# Side-chain replacements in a minibinder against a DUF6970 protein

The target is a DUF6970 domain-containing protein from Dokdonella sp.

Target sequence: MKPAMTLATLFAAILAGPSACATNRPMQAEWVAQMIARFEAEPVANPPRRILRYRYRDQFVYYVPPSCCDQPSTLYDAKGKVLCAPDGGLTGRGDGRCTDFREKRSNESLVWSDVRKR

Starting binder: DPQAAAQQERRERRLRYRRQMLRLIRRERRSGGMSRSEAQRQLRQFRRLIRFYYRASNDGDPQAADQILEQMELRIEIAKAKMRRRRRRRRRQ

Modelled complex:
């Protein structure tokens, strides 16, 4: 077993990643932008709302922390479909459908945060 | 040169996004959908993104530059979504 596969893997990852994501960008940006437009039409929350993106279960997902206190969080897939509530709620454990989210997520990035002053 | 080509593509994206944002603000101002103060706030925010882009580019950080371009595109899409929400509300009334 020789390491020739490493070069092909690196080359394929470089070529496939940015180009493939670019072809789906308008749909992803549109649903995220619709959500942000709704948040910006509401009074600034305490704490301010934010949206983060992660790799999780071999896909990009969007995480929205809870709006308050004992409200659940929401995790969306790349198309804007709700996957689960990974945490929050009365117990802090969400809906139990993504219990490994904190352990298995990677590549955290801030998509948007509400920077308006109250 | 692949680095030069990528840098040129980023420059073209930045210029395109600036034009798009200015067009949207002008349209919203003419239609009465955006106040002067909101337009000024949107322009200040967008100009700040442009400054961050130049800093990332000057520091030789293409990943940061790409992230800032994504933020510019997102702001444009947010502005479009706000326009569509306003139009829907007016049609229902």
């Amino acid at each position: 077993m020789k390491p020739a596969m490493t070069l092909a893997t690196l080359f394929a990852a470089i070529l496939a990643g940015p180009s493939a994501c670019a072809t789906n960008r308008p749909m992803q940006a549109e649903w995220v932008a619709q959500m942000i437009a709704r948040f910006e039409a509401e009074p600034v929350a305490n704490p301010p709302r934010r949206i983060l993106r992660y790799r999780y279960r071999d896909q990009f997902v969007y995480y929205v922390p809870p709006s308050c206190c004992d409200q659940p969080s929401t995790l969306y897939d790349a198309k804007g479909k709700v996957l689960c509530a990974p945490d929050g709620g009365l117990t802090g454990r969400g809906d139990g459908r993504c219990t490994d989210f904190r352990e298995k997520r990677s590549n955290e990035s801030l998509v948007w945060s509400d920077v308006r002053k109250r | 040169d692949p680095q030069a080509a990528a840098q040129q593509e980023r420059r073209e994206r930045r210029l395109r996004y600036r034009r798009q944002m200015l067009r949207l603000i002008r349209r919203e101002r003419r239609s009465g959908g955006m106040s002067r103060s909101e337009a000024q706030r949107q322009l200040r925010q967008f100009r700040r993104l442009i400054r961050f882009y130049y800093r990332a580019s000057n520091d030789g950080d293409p990943q940061a530059a790409d992230q800032i371009l994504e933020q510019m595109e997102l702001r444009i899409e947010i502005a479009k979504a706000k326009m569509r929400r306003r139009r829907r509300r007016r049609r229902r009334q």

All structures and binding outcomes here are computed, and none is measured by experiment.

## What does proline in place of Gln71 do?

Prediction: The modelled interface deteriorates relative to the starting design, which remains the current lead. Gln71, on the binder's third helix, hydrogen-bonds to the backbone of target Val111. Proline cannot make that side-chain bond and tends to distort helices. The binder adopts a different pose, with Pro71 against target Ser109.

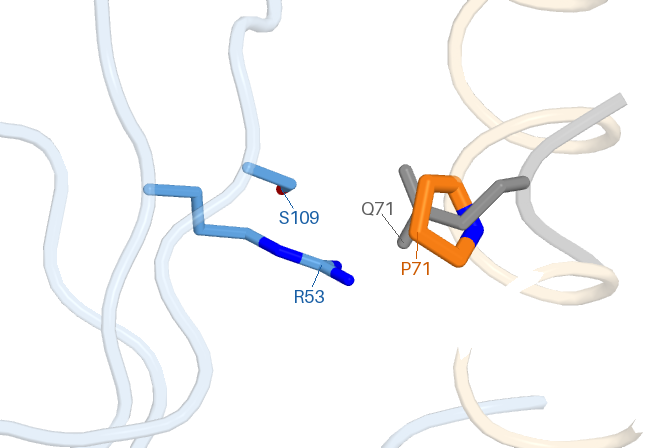
Proline (orange) in place of Gln71 (gray) near target Arg53 and Ser109 (blue), with the old binder overlaid on the new pose. Dashes in these pictures mark polar contacts in a single prediction; the text goes by what most predictions agree on, which may be fewer bonds.

## How does alanine in place of Arg11 fare?

Prediction: Predicted binding is essentially unchanged, and the current lead stays. Neither side chain at this first-helix position keeps contact with the target. As the pose shifts, binder Glu77 meets target Ala29 while binder Arg75 loses its salt bridge to target Glu40, changes that may offset each other.

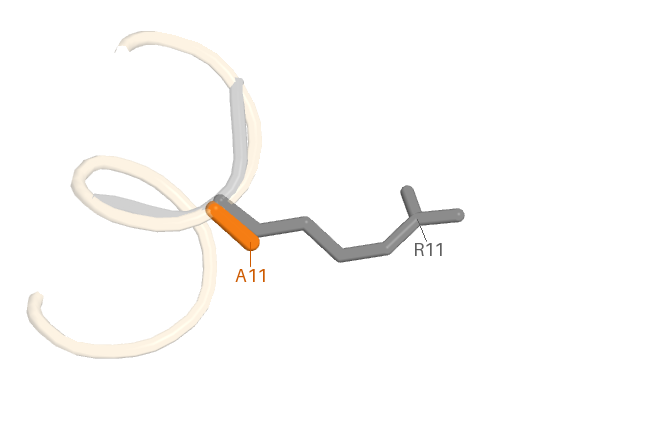
Alanine in place of Arg11, with no target residue close enough to draw.

## What about leucine in place of Ile78?

Prediction: This variant comes out far behind in the prediction. Ile78, on the third helix, rests against Ala33 and Ile36 of a target helix, but with leucine the binder has no reliable placement. The two side chains are the same size, so their branching probably matters.

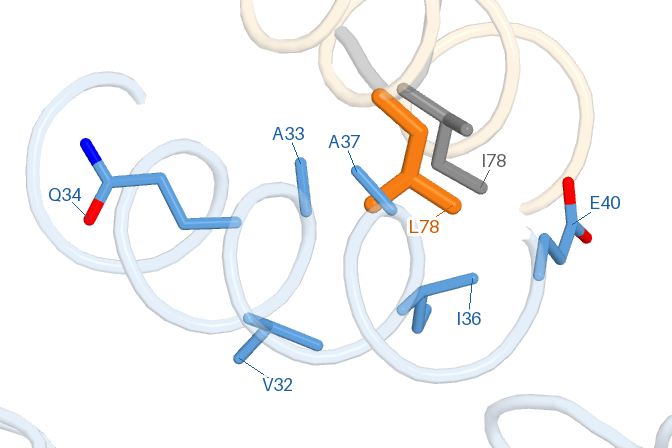
Leucine in place of Ile78, overlaid on the earlier pose near target Ala33, Ile36 and Ala37.

## What happens with phenylalanine in place of Ile78?

Prediction: Predicted binding is much weaker, and no dependable pose emerges. Phenylalanine is also hydrophobic, but its ring may fit poorly against target Ala33 and Ile36. As with leucine, a nonpolar side chain alone seems insufficient.

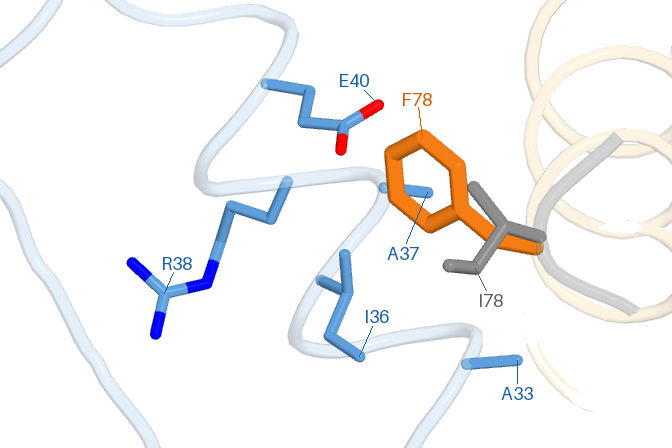
Phenylalanine in place of Ile78, overlaid on the earlier pose near target Ala33, Ile36 and Ala37.

## How do methionine in place of Glu70 and arginine in place of Lys82 fare?

Prediction: The modelled interface deteriorates sharply, leaving the pose uncertain. In the current lead's third helix, Glu70 forms salt bridges with target Arg25 and Arg53, while Lys82 lies against target Ala37 and Glu40 and pairs with the latter's charge. Methionine removes a charge and arginine reshapes one, so either could be responsible.

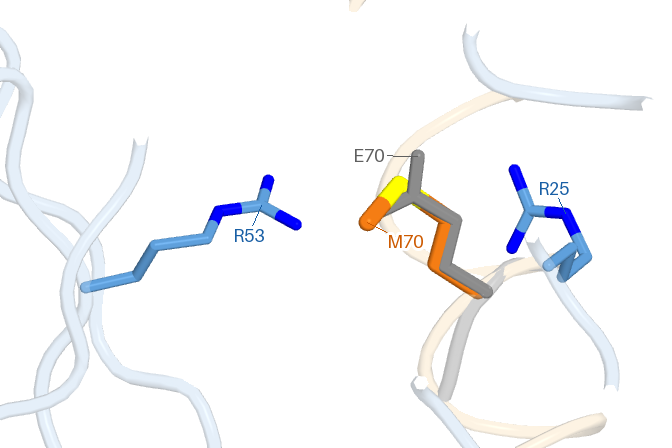
Methionine in place of Glu70, overlaid on the earlier pose near target Arg25 and Arg53.

## What about threonine in place of Glu70 and lysine in place of Arg75?

Prediction: Predicted binding is far weaker, with no trustworthy pose. Short, neutral threonine cannot reproduce the salt bridges to target Arg25 and Arg53. Lysine stays positive but may not reach target Glu40 as Arg75 does. The two effects cannot be separated.

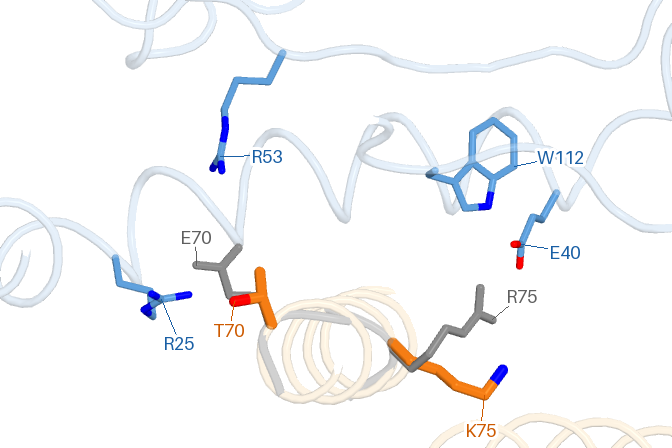
Threonine in place of Glu70 and lysine in place of Arg75, overlaid on the earlier pose near target Arg25, Glu40 and Arg53.

## What do glutamate in place of Gln71 and leucine in place of Arg84 do?

Prediction: The pair comes out far behind in the prediction, and the binder's position is unresolved. Glutamate lacks glutamine's hydrogen-bond donor, which may be needed at the backbone of target Val111. Binder Arg84 only grazes target Glu30, but its replacement could contribute too.

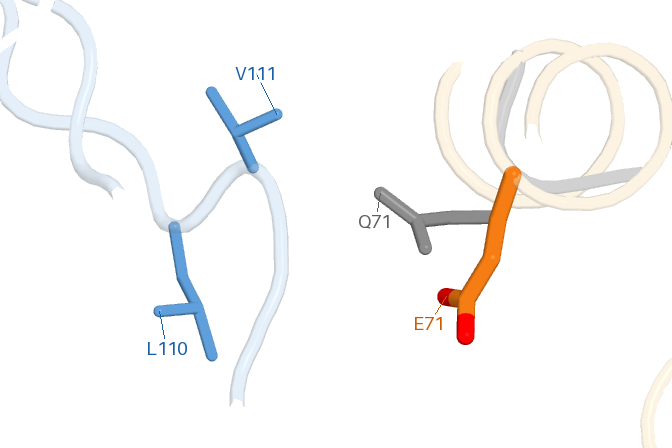
Glutamate in place of Gln71, overlaid on the earlier pose near target Leu110 and Val111.

## What happens with histidine in place of Arg84?

Prediction: The modelled interface deteriorates severely, and no convincing pose remains. Histidine is shorter and mostly neutral, so attraction to target Glu30 may fade. Arginine's marginal contact there does not explain so large a loss.

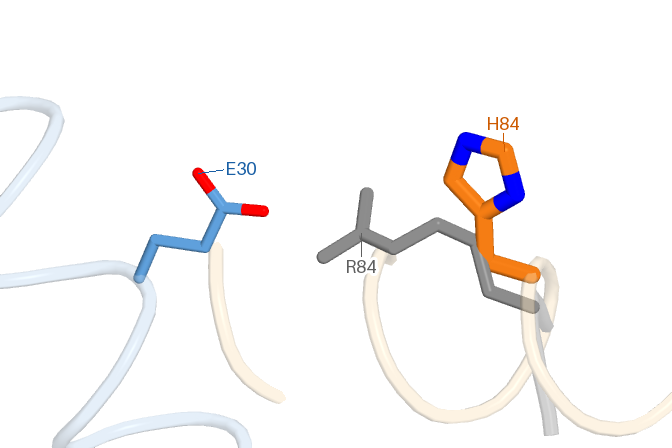
Histidine in place of Arg84, overlaid on the earlier pose near target Glu30.

## How does glutamate in place of Arg85 fare?

Prediction: Predicted binding is stronger, and this variant becomes the current lead. Arg85, on the third helix, leans on target Ala37, whereas glutamate makes no lasting contact in the shifted pose. The contacts do not explain the gain, though easing repulsion within this arginine-rich end of the binder might help.

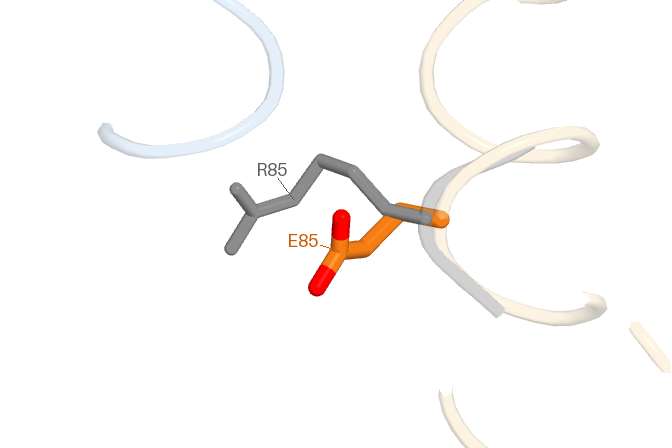
Glutamate in place of Arg85, with no target residue close enough to draw.

## What does arginine in place of Lys82 do alone?

Prediction: It comes out far behind the current lead in the prediction. Arginine keeps the salt bridge to target Glu40 but loses lysine's packing against that residue and Ala37. The binder shifts, gaining contact with target Ala41 but bringing its own Arg88 near the like charge of target Arg38. Binder Gln71, Glu73 and Leu74 lose their links to target Val111, Arg25 and Ile36, respectively. Lysine's shape appears to matter beyond its charge.

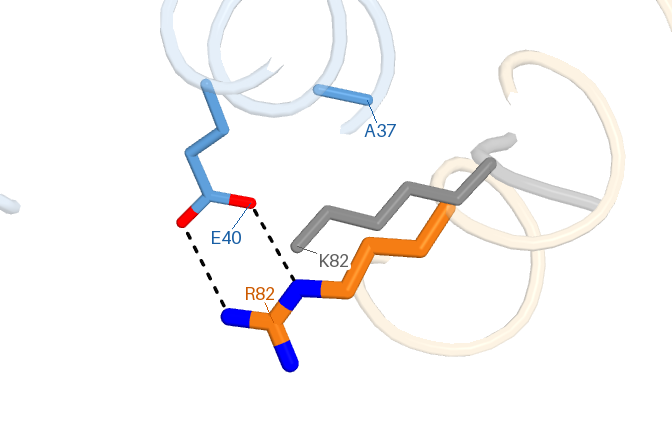
Arginine in place of Lys82 near target Ala37 and Glu40.

## What about isoleucine in place of Leu49?

Prediction: Predicted binding is much weaker. Neither residue at this second-helix position steadily touches the target, yet the pose moves and binder Glu73 loses its salt bridge to target Arg25. Altered packing within the binder is a possible indirect cause.

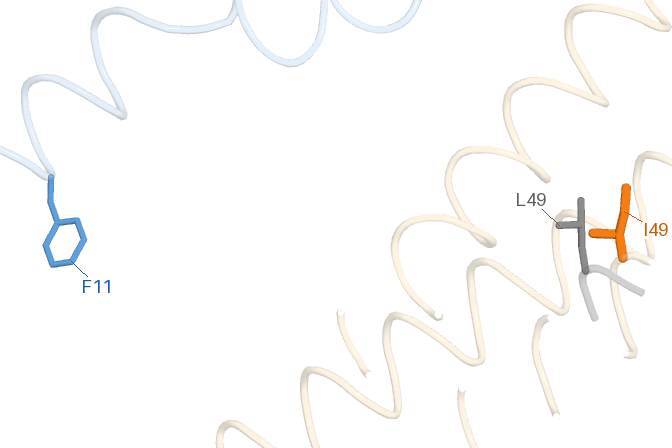
Isoleucine in place of Leu49 near target Phe11.

## How do lysine in place of Arg55 and methionine in place of Glu73 fare?

Prediction: The variant comes out about level in the prediction and is not kept. Position 55, on the binder's second helix, has no persistent target contact either way. Methionine gives up Glu73's salt bridge to target Arg25 as the pose shifts, suggesting that this bridge is dispensable.

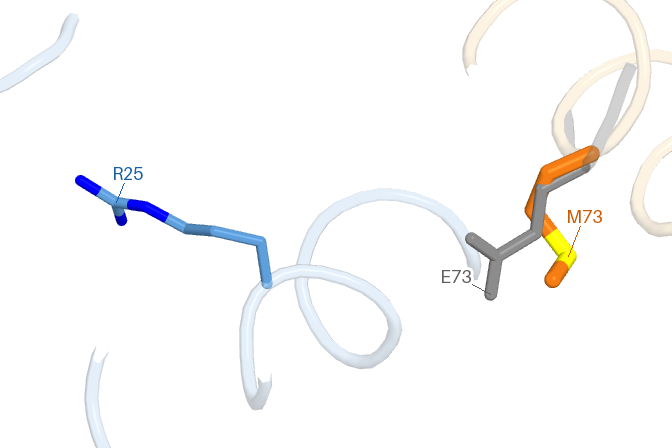
Methionine in place of Glu73 near target Arg25.

## What do glutamine in place of Glu73 and methionine in place of Glu77 do?

Prediction: The modelled interface improves, and both replacements join Glu85 in the current lead. In the shifted pose, Gln73 merely brushes target Arg25, with no salt bridge. Where Glu77 skimmed target Ala29 and Ala33, Met77 settles against both and against target Glu30. A flexible nonpolar chain plausibly suits these alanines better than a carboxylate, although neither replacement is tested alone.

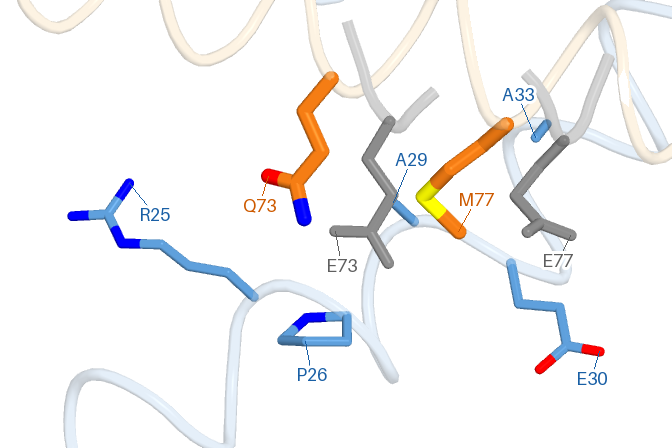
Glutamine in place of Glu73 and methionine in place of Glu77 near target Arg25, Ala29, Glu30 and Ala33.

## What about asparagine in place of Gln71 and isoleucine in place of Arg84?

Prediction: Predicted binding is weaker. The pose shifts, and both the hydrogen bond to target Val111 and the light touch on target Glu30 disappear. Asparagine keeps the amide but is probably too short to reach, and isoleucine may share the blame.

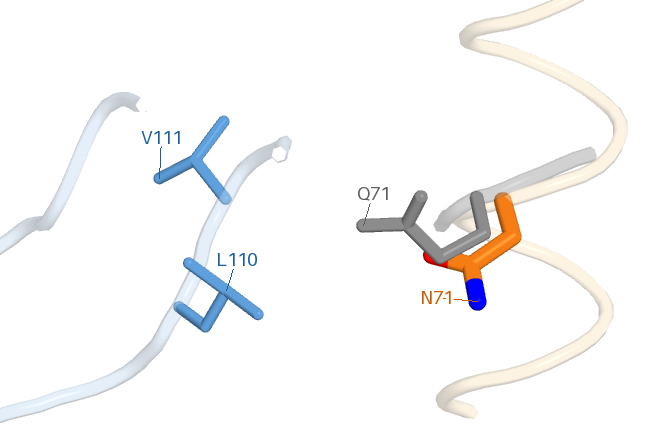
Asparagine in place of Gln71 near target Leu110 and Val111.

## What happens with serine in place of Glu70 and tryptophan in place of Leu74?

Prediction: The modelled interface deteriorates greatly. Serine loses the salt bridge to target Arg25. Leu74 nestles among target Ala33, Ile36 and Val111, while tryptophan trades Ile36 for target Ala29 and Val32. The binder shifts, bringing its Ala81 onto target Ala33. The bulky ring may force that movement, but serine's share is unknown.

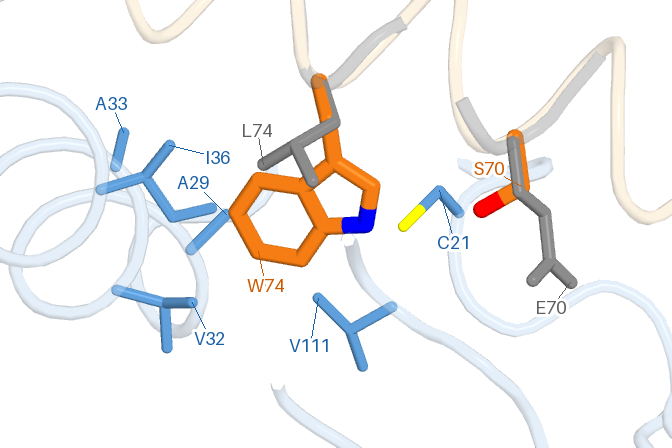
Serine in place of Glu70 and tryptophan in place of Leu74 near target Ala29, Val32, Ala33, Ile36 and Val111, with the old binder overlaid on the new pose.

## How does leucine in place of Met77 fare?

Prediction: The modelled interface holds roughly steady, and methionine stays. Leucine retains contact with target Ala29 but not Glu30 or Ala33, so nonpolar cover of Ala29 may be enough.

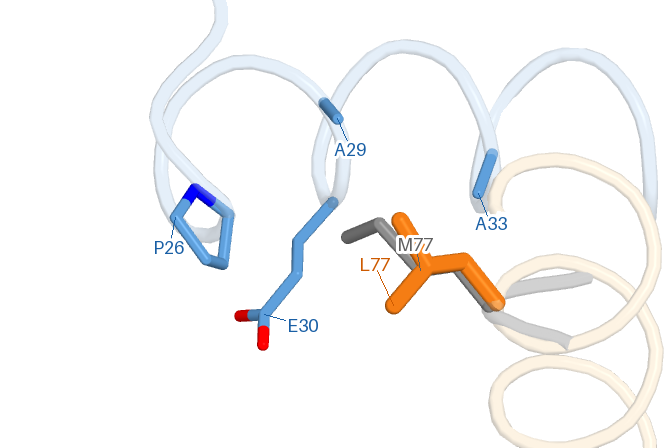
Leucine in place of Met77 near target Ala29, Glu30 and Ala33.

## What do glutamine in place of Glu70 and lysine in place of Arg84 do?

Prediction: Predicted binding is about the same, and neither is carried forward. Binder position 70 exchanges its salt bridge to target Arg25 for packing against target Met27. Lys84 forms a salt bridge with target Glu30, which arginine hardly reached, perhaps compensating.

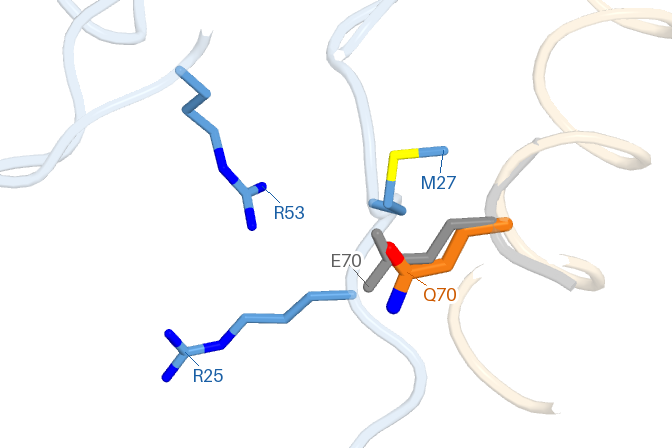
Glutamine in place of Glu70 near target Arg25, Met27 and Arg53.

## What about leucine in place of Gln71?

Prediction: This variant comes out far behind in the prediction. Leucine touches target Val111 in a shifted pose, but its side chain cannot hydrogen-bond to the backbone. This target strand seems to need a polar partner.

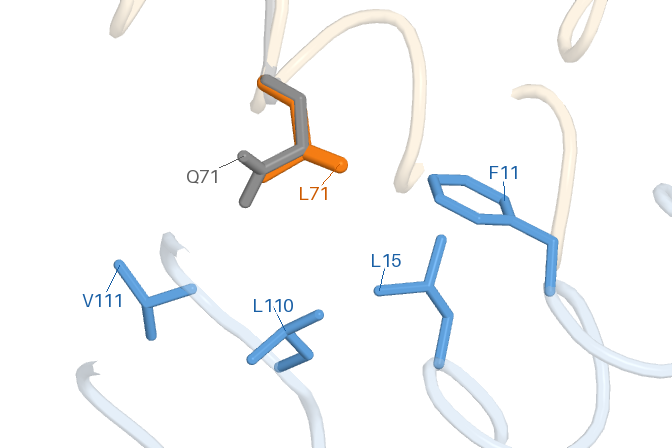
Leucine in place of Gln71 near target Leu110 and Val111, with the old binder overlaid on the new pose.

## What happens with isoleucine in place of Leu74?

Prediction: Predicted binding is far weaker. Isoleucine holds on to target Val111 but loses Ala33 and Ile36. Binder Ala81 gains contact with target Ala33, while binder Ile78 loses target Ala37. Branching nearer the backbone probably stops the side chain from spanning the target's helix and strand.

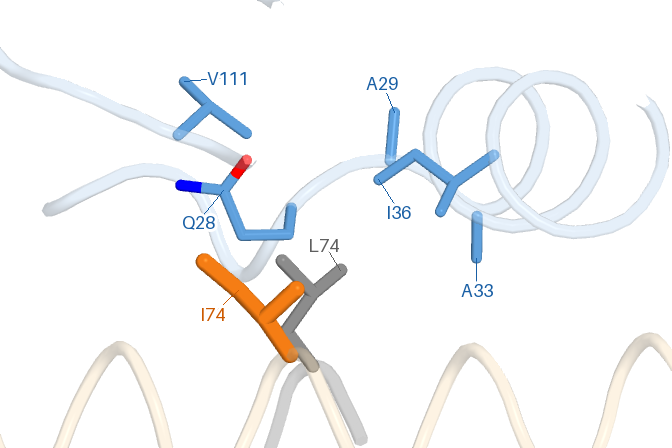
Isoleucine in place of Leu74 near target Ala33, Ile36 and Val111.

## Which design is best overall?

The design with glutamine in place of Glu73, methionine in place of Glu77 and glutamate in place of Arg85 comes out far ahead of the start in the prediction, with a confidently modelled interface.

Final binder: DPQAAAQQERRERRLRYRRQMLRLIRRERRSGGMSRSEAQRQLRQFRRLIRFYYRASNDGDPQAADQILEQMQLRIMIAKAKMRERRRRRRRQ

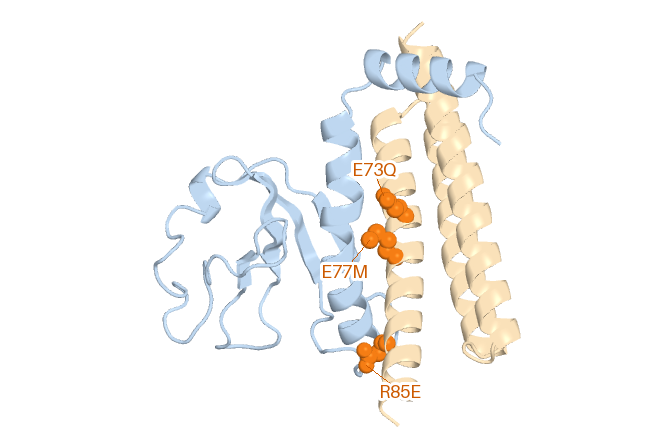
The final complex, with the target pale blue, the binder pale orange and the replaced side chains as orange spheres.

## What does this target want from a binder?

The predictions favor a binder helix with a precisely shaped nonpolar face. Leu74 spans target Ala33, Ile36 and Val111, Ile78 covers target Ala33, Ile36 and Ala37, and Ala81 meets target Gln34. Binder position 77 accepts methionine or leucine against target Ala29.

Around that face, they favor Gln71 bonding to the backbone of target Val111, with Arg75 and Lys82 pairing with target Glu40. Binder Glu70 pairs with target Arg25, though glutamine is tolerated alongside Lys84. Binder position 73 needs no charge, and glutamate is preferred to arginine at 85.

The predictions argue against changing the branching at binder positions 49, 74 or 78, putting phenylalanine at 78, replacing Gln71, or using arginine at 82 or histidine at 84. Even chemically similar side chains can greatly weaken predicted binding here.